The target is a bacterial histidine phosphatase family protein.

Target sequence: MRIVLIRHGETEWNRIRRFQGRSDIPLNERGKEQVRALAEVLKNEHVAALYTSPLTRAVETALIIGTYHPAAPLLLEEGFVEMDLGEFDGMDAAHWAEHHAEFMKQWIKSPGVLQMPGGESLAQVQARAVASLKRIIQAHGAGESLLVCSHNFVILTLLCHAFHRPLDEFRTLKQDTAAFSTLTVSADGTLAVETLNERSHLRA

Starting minibinder sequence: KSISEFRGIVIFLRDAINSGKWPPKLVKQLRGYLKKLEKLLPKLEKASDGSKEFKKYSKEFEKHFIEALKKIARREKSQ

The predicted pose of the binder on its target:
């Protein structure tokens, strides 16, 4: 079984460096162009299902890719929704650094269990994303390929899980918008990372 | 801020840079800020608490540290 982890295409908030959690921001025009290029790369993949976060930017990404996979169902998966950033949702990154420097120091030093005020921790995101992934694996056969459209922190926490890497080291991993990483699932249920942050279909 | 807090910030930024978790371009930028903080720290240590010199160097130090944090925050969001 193969699982393709896809980060949604660019949004306007990505472009202007604004934090984006549960706020429902759609793809921008560059993001749609990125995802069309991604869809061409994935068009010959034998896809059994497309799972997506319910947020608009992820659903739009899944719909564009899904035009090449008309027989594959598109399924919403709540466990793949982006990290709840709480009070920081919609905040400009420079403003955050300027006004929340003490929180940012903790985020740099020990991010894994740090709670966003009014939101989630990376540990909470990982727990729900891994639970959803395990359920999905049990619903499908060994020879099938699955596409998962999700977000930065969800994908990075799943990759930490697959690598057996602590969440405090999540910044050693990278997943660009409209890039993908591939997992394989062995017969004994073992996850392995086959490819990481594939972006050759994207312009510079 | 006290002298021990300024020393703590230098240690924090040095440790963050040396972790090996950051792209080379960002490491280079952060090392530039670290050098500025390392030059200011002995000036703060020599200045009398509450003096004009201490206030001047404190403001300069905090400015450079916040700029370093902005580089980190912006880099994380451009992903």
């Amino acid at each position: 079984m193969r699982i393709v982890l896809i980060r949604h295409g660019e949004t306007e908030w990505n472009r202007i460096r604004r934090f984006q959690g549960r706020s429902d921001i759609p793809l921008n025009e560059r993001g749609k162009e990125q995802v069309r290029a991604l869809a061409e790369v994935l068009k010959n993949e034998h896809v059994a299902a497309l799972y997506t976060s319910p947020l608009t930017r992820a659903v739009e990404t899944a719909l564009i890719i899904g035009t090449y996979h008309p027989a594959a169902p598109l399924l919403l998966e709540e466990g793949f929704v982006e990290m709840d950033l709480g009070e920081f949702d919609g905040m400009d990154a420079a403003h955050w650094a300027e006004h929340h420097a003490e929180f940012m120091k903790q985020w740099i030093k020990s991010p894994g269990v740090l709670q966003m005020p009014g939101g989630e921790s990376l540990a909470q995101v990982q727990a729900r994303a891994v639970a959803s992934l395990k359920r999905i694996i049990q619903a499908h056969g060994a020879g099938e390929s699955l596409l998962v459209c999700s977000h930065n922190f969800v994908i990075l926490t799943l990759l930490c899980h697959a690598f057996h890497r602590p969440l405090d080291e999540f910044r050693t991993l990278k997943q660009d918008t409209a890039a993908f990483s591939t997992l394989t699932v062995s017969a004994d249920g073992t996850l392995a990372v086959e490819t990481l942050n594939e972006r050759s279909h994207l312009r510079a | 801020k006290s002298i021990s807090e300024f020393r703590g910030i230098v240690i924090f930024l040095r440790d963050a840079i040396n972790s090996g978790k950051w792209p080379p371009k960002l490491v280079k930028q952060l090392r530039g800020y670290l050098k500025k903080l390392e030059k200011l720290l002995p000036k703060l240590e020599k200045a009398s608490d509450g003096s004009k010199e201490f206030k001047k160097y404190s403001k300069e130090f905090e400015k450079h540290f916040i700029e370093a944090l902005k580089k980190i925050a912006r880099r994380e969001k451009s992903q």

All structures and binding outcomes here come from computation, not from experiment.

What happens when the starting binder, our first template, takes L69->E, R74->P, R75->H and E76->R in its third helix? L69 rests on target A101 and M104, R74 touches target R17, and R75 lies near target K174. E76 hydrogen-bonds to target W107 and forms a salt bridge with target R171.

The mutant ranks far worse and is dropped. It cannot be placed reliably on the target. Charging a hydrophobic contact, putting proline in a helix and reversing a salt bridge partner could each contribute.

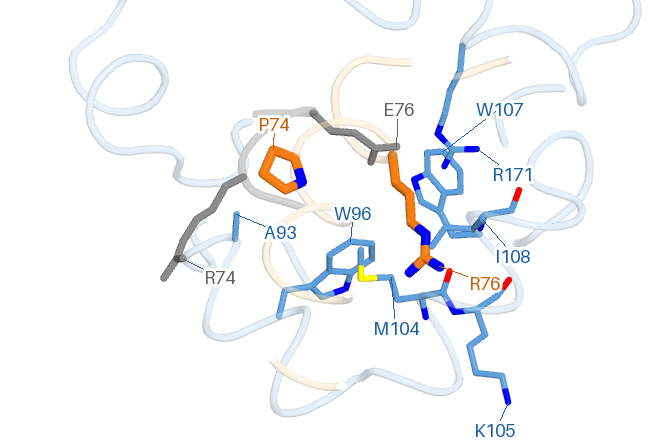
E76->R and R74->P overlaid on the template's pose near target W107 and R171, with old side chains gray, new ones orange and target residues blue. Each close-up shows one of several predicted models, with close polar atoms joined by dashes; a bond that most other predictions lack is treated as absent in the text.

How about W22->Y, I66->M, L69->R and Q79->D? Loop residue W22 touches target I108 and R171, I66 meets target E98, and L69 covers target A101 and M104. The terminal Q79 touches target K174, and its backbone hydrogen-bonds to target R7.

This is a far poorer predicted binder, again without a trustworthy placement, so the template stays. Both mutants put a charge at position 69, suggesting that this spot needs a nonpolar side chain, though neither isolates the effect.

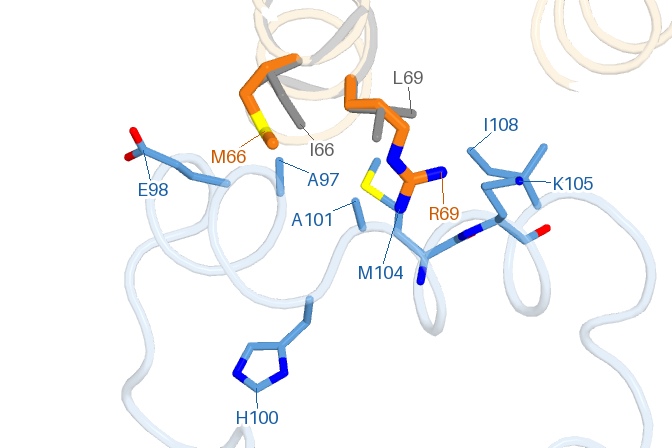
L69->R and I66->M overlaid on the template's pose near target E98, A101 and M104.

What does R74->Q do alone, replacing a binder arginine that leans against target R17?

It ranks about the same and is not kept. Glutamine retains the contact and hydrogen-bonds to R17, but binder K77 leaves target A93 and binder Q79 loses its bond to target R7, perhaps offsetting the gain.

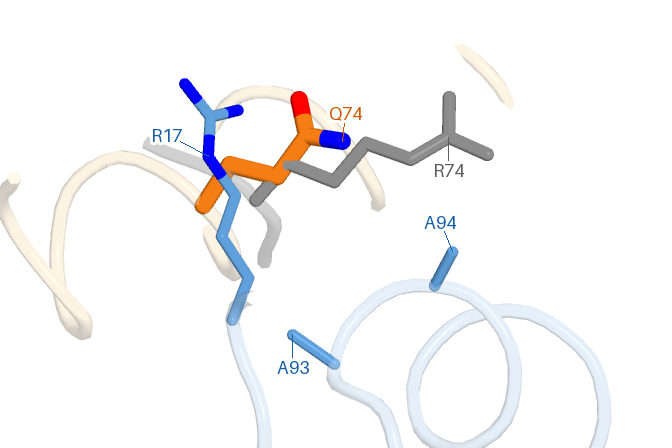
R74->Q beside target R17, A93 and A94.

What if the binder's far end takes A73->F, R74->F, S78->W and Q79->D? A73 nestles against target A93, W96 and M104. R74 touches target R17, which S78 only grazes, and Q79 reaches target R7 and K174.

The prediction hardly moves, and the template stands. Yet F73 adds target F19, F74 adds target A93 and A94, and W78 reaches a hydrophobic cluster including target W96, W107 and F153. D79 forms a salt bridge with target R7 but also approaches the target's acidic E82. Such repulsion, with contacts lost by binder I72 and K77, may cancel the benefits.

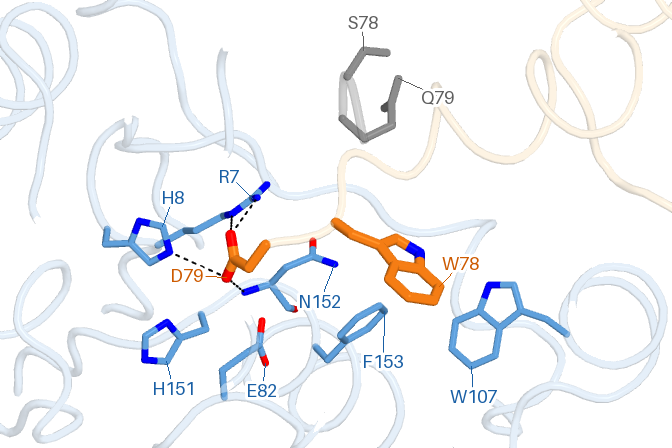
Q79->D and S78->W near target R7, E82, W107 and F153, with the template overlaid on the mutant's pose.

Binder K77, in the third helix, lies against target R17, F19 and A93. What follows from K77->A?

The mutant is predicted to bind far more tightly and becomes the template. Alanine still touches R17 and F19 and gains no new partner. The likely benefit is the removal of a long, positive side chain from beside a target arginine.

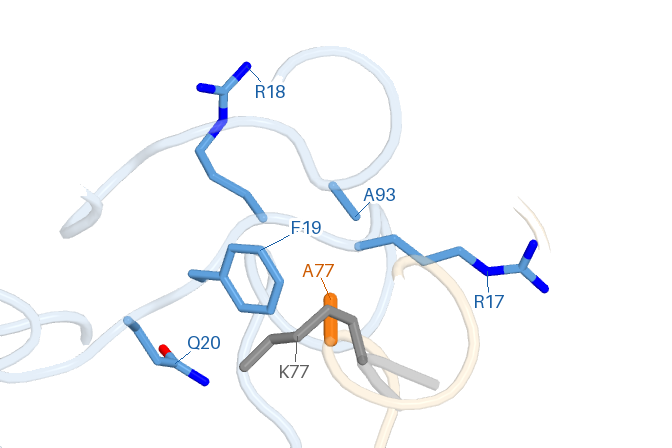
K77->A among target R17, F19 and A93.

In a binder loop, K21 hydrogen-bonds to the backbone of target D168 and touches target E169. How does K21->Y fare?

It comes out ahead in the prediction and is carried forward. Tyrosine settles against target R171 and T172, while binder E76 loses its hydrogen bond to target W107. A flat ring against arginine plausibly offers better packing than a flexible lysine did.

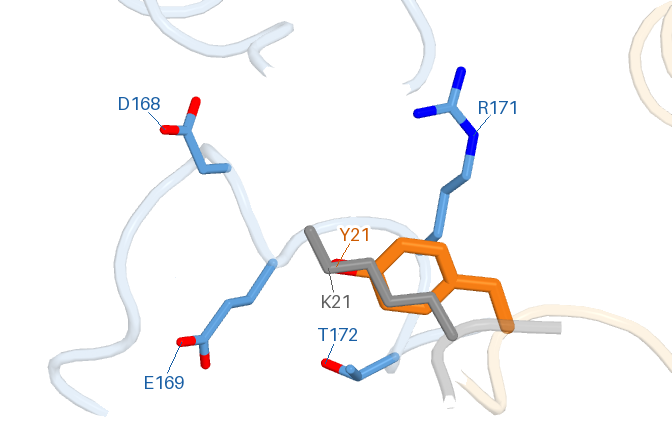
K21->Y near target D168, E169, R171 and T172.

What comes of combining S4->A and I9->D in the first helix with R74->Q and R75->Y in the third? S4 has no lasting target contact, and I9 just brushes target K105. R74 and R75 sit near the target's positive R17 and K174, respectively.

The combination is computed to be favorable, and all four substitutions enter the template. D9 forms a salt bridge with K105, despite nearby target E102, and Y75 hydrogen-bonds to K174. Q74 touches target R17 and A94, while A4 remains uninvolved. Better charge matching probably helps, but no single substitution can take the credit.

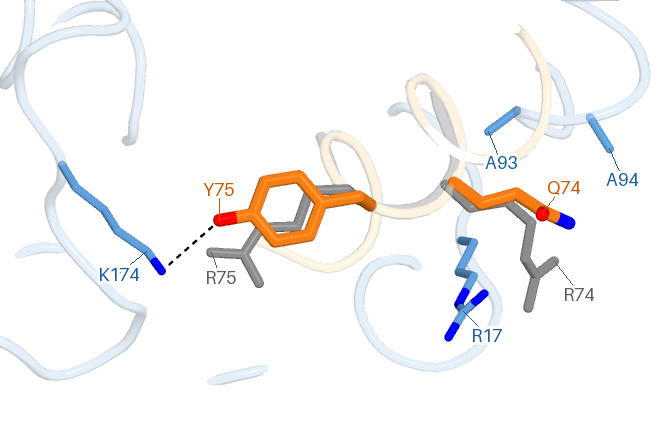
R74->Q and R75->Y near target R17, A94 and K174.

Binder Q74 now rests on target R17 and A94. Does Q74->V make a difference?

The two rank about level, so glutamine stays. Valine touches the same pair, suggesting that this contact does not depend on a polar group.

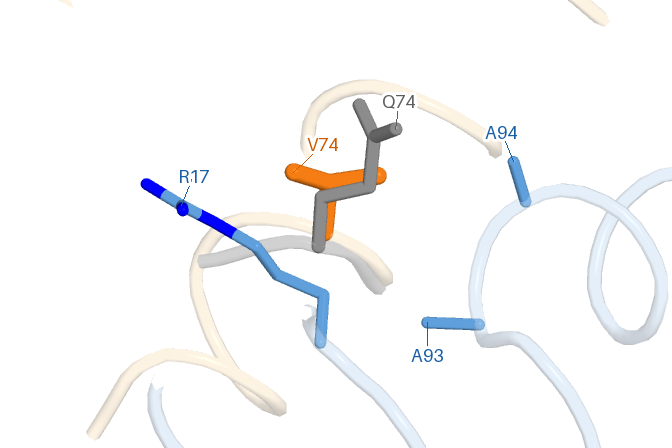
Q74->V beside target R17, A93 and A94.

And S78->A, where the binder's serine only skims target N14 and R17?

Predicted binding is essentially unchanged, and serine is retained. Alanine makes steadier contact with R17, apparently too small a gain to matter.

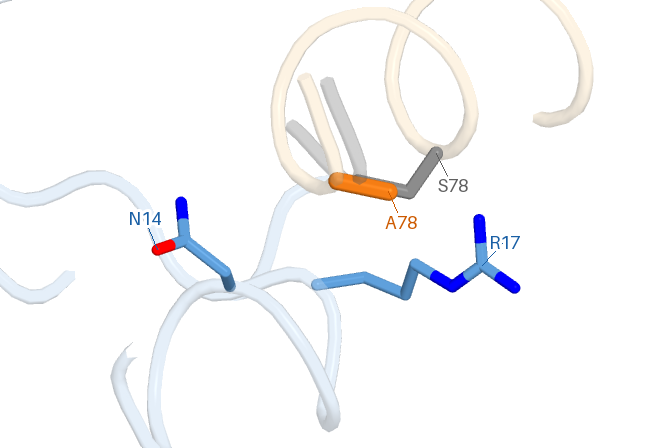
S78->A beside target N14 and R17.

Binder I72 sits on the hydrophobic M104 and I108 of a target helix. What is the effect of I72->F?

The mutant ranks worse and is set aside. Phenylalanine touches both residues, and elsewhere some contacts form while binder F12 loses target K109. The contacts do not clearly explain the result; the larger ring may fit less comfortably.

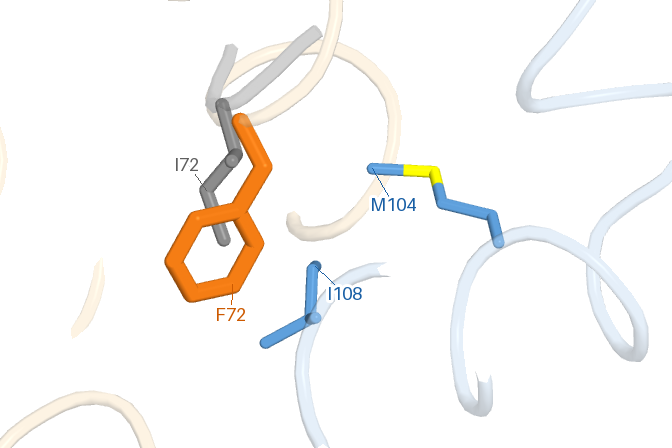
I72->F against target M104 and I108.

Would Q74->I change matters where the binder's glutamine meets target R17 and A94?

It is computed to be about neutral and is not adopted. Like valine, isoleucine keeps both partners, so added hydrophobic bulk seems to earn nothing here.

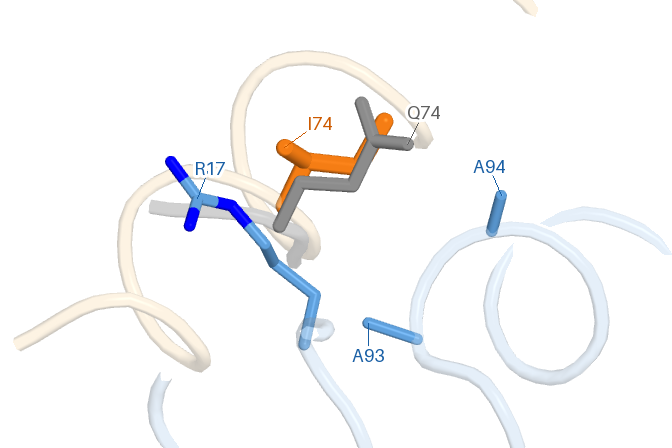
Q74->I beside target R17, A93 and A94.

How does the binder respond to F12->L, D15->N, W22->Y and S51->T? F12, in the first helix, spans target K105, I108 and K109, and W22 touches target R171. Neither D15 nor S51 consistently meets the target.

This mutant is predicted to bind more weakly, leaving the template as it is. L12 keeps the same partners, Y22 only grazes R171, and N15 and T51 stay out of contact. Smaller side chains at 12 and 22 may pack less fully, though the four effects cannot be separated.

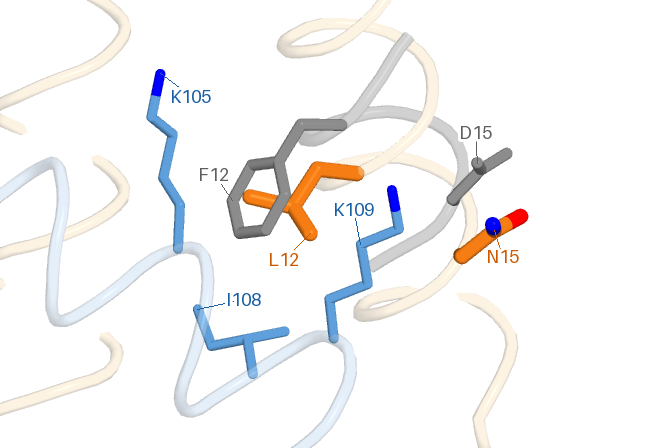
F12->L and D15->N, shown with target K105, I108 and K109.

What about Y21->S, K70->T, I72->K and E76->L together? Y21 lies against target R171, with which E76 forms a salt bridge. K70 touches target A94 and A97 and pairs with target E98, while I72 covers target M104 and I108.

The mutant comes out far behind in the prediction and is discarded. Both salt bridges vanish, T70 keeps only A94, and S21, K72 and L76 make just glancing contact. Losing packing and charge pairing together probably accounts for the size of the drop.

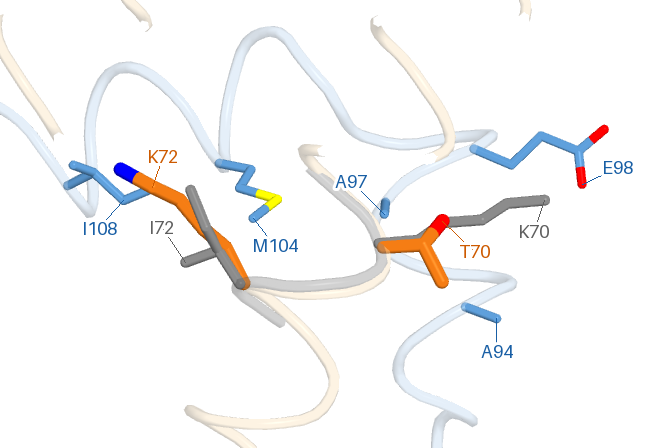
K70->T and I72->K near target A94, E98, M104 and I108.

What does F12->W do, given that the binder's phenylalanine contacts target K105, I108 and K109?

It ranks about even with the template, which keeps F12. Tryptophan touches K105 and I108 and hydrogen-bonds to the K105 backbone. However, it gives up K109, and binder I72 loses target I108, so the changes may balance.

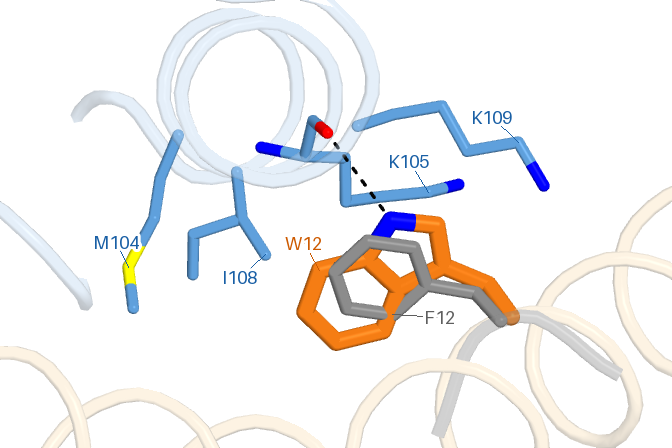
F12->W near target K105, I108 and K109.

Where do Y21->W, K70->H, Q74->D and A77->D lead? Y21 touches target R171, and K70 lies along target A94 and A97 while pairing with target E98. Q74 meets target R17 and A94, and A77 meets target R17 and F19.

The set is computed to be strongly unfavorable and is not kept. W21 holds on to R171, but H70 touches only target A93 and A94, losing the salt bridge. Both aspartates touch R17 without forming one, although D77 hydrogen-bonds to the backbone of target R18. The lost pairing and a charge beside the nonpolar F19 are plausible causes.

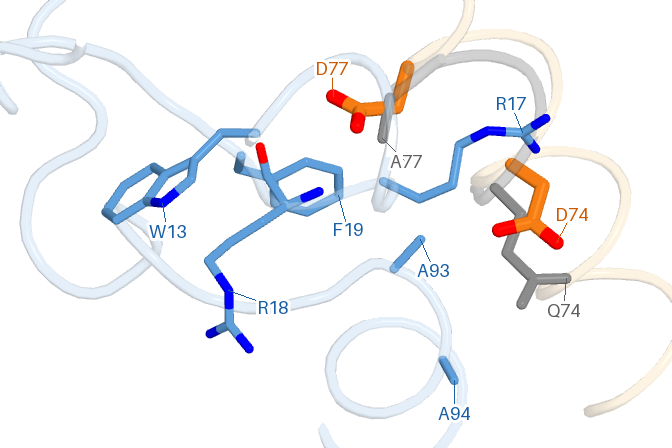
A77->D and Q74->D near target R17, R18 and F19.

The best design overall carries S4->A, I9->D, K21->Y, R74->Q, R75->Y and K77->A. It is a far better predicted binder than the start, with a confidently modelled interface.

Final sequence: KSIAEFRGDVIFLRDAINSGYWPPKLVKQLRGYLKKLEKLLPKLEKASDGSKEFKKYSKEFEKHFIEALKKIAQYEASQ

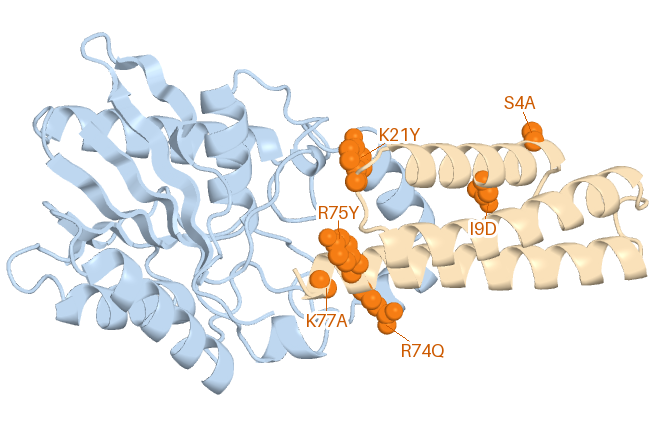
The final complex, with the target pale blue, the binder pale orange and side chains that differ from the start as orange spheres.

Against this target, the predictions favor a third helix whose nonpolar L69, I72 and A73 cover the patch around target W96, A101, M104 and I108. Aromatic binder residues flank it, at position 12 against target K105 and I108, and at 21 and 22 against target R171. The favored design also pairs binder D9, K70 and E76 with target K105, E98 and R171, respectively, although these pairs are never tested singly.

Near the target's positive R17 and K174, the predictions favor uncharged binder residues, most clearly a small alanine at 77 and possibly tyrosine at 75, while position 74 tolerates varied side chains. They disfavor lysine at 77 and phenylalanine at 72. Judging from combined substitutions, they also argue against charges at 69 or 72, aspartate at 77, proline within the helix and broken salt bridges. Extra contacts alone do not ensure tighter predicted binding.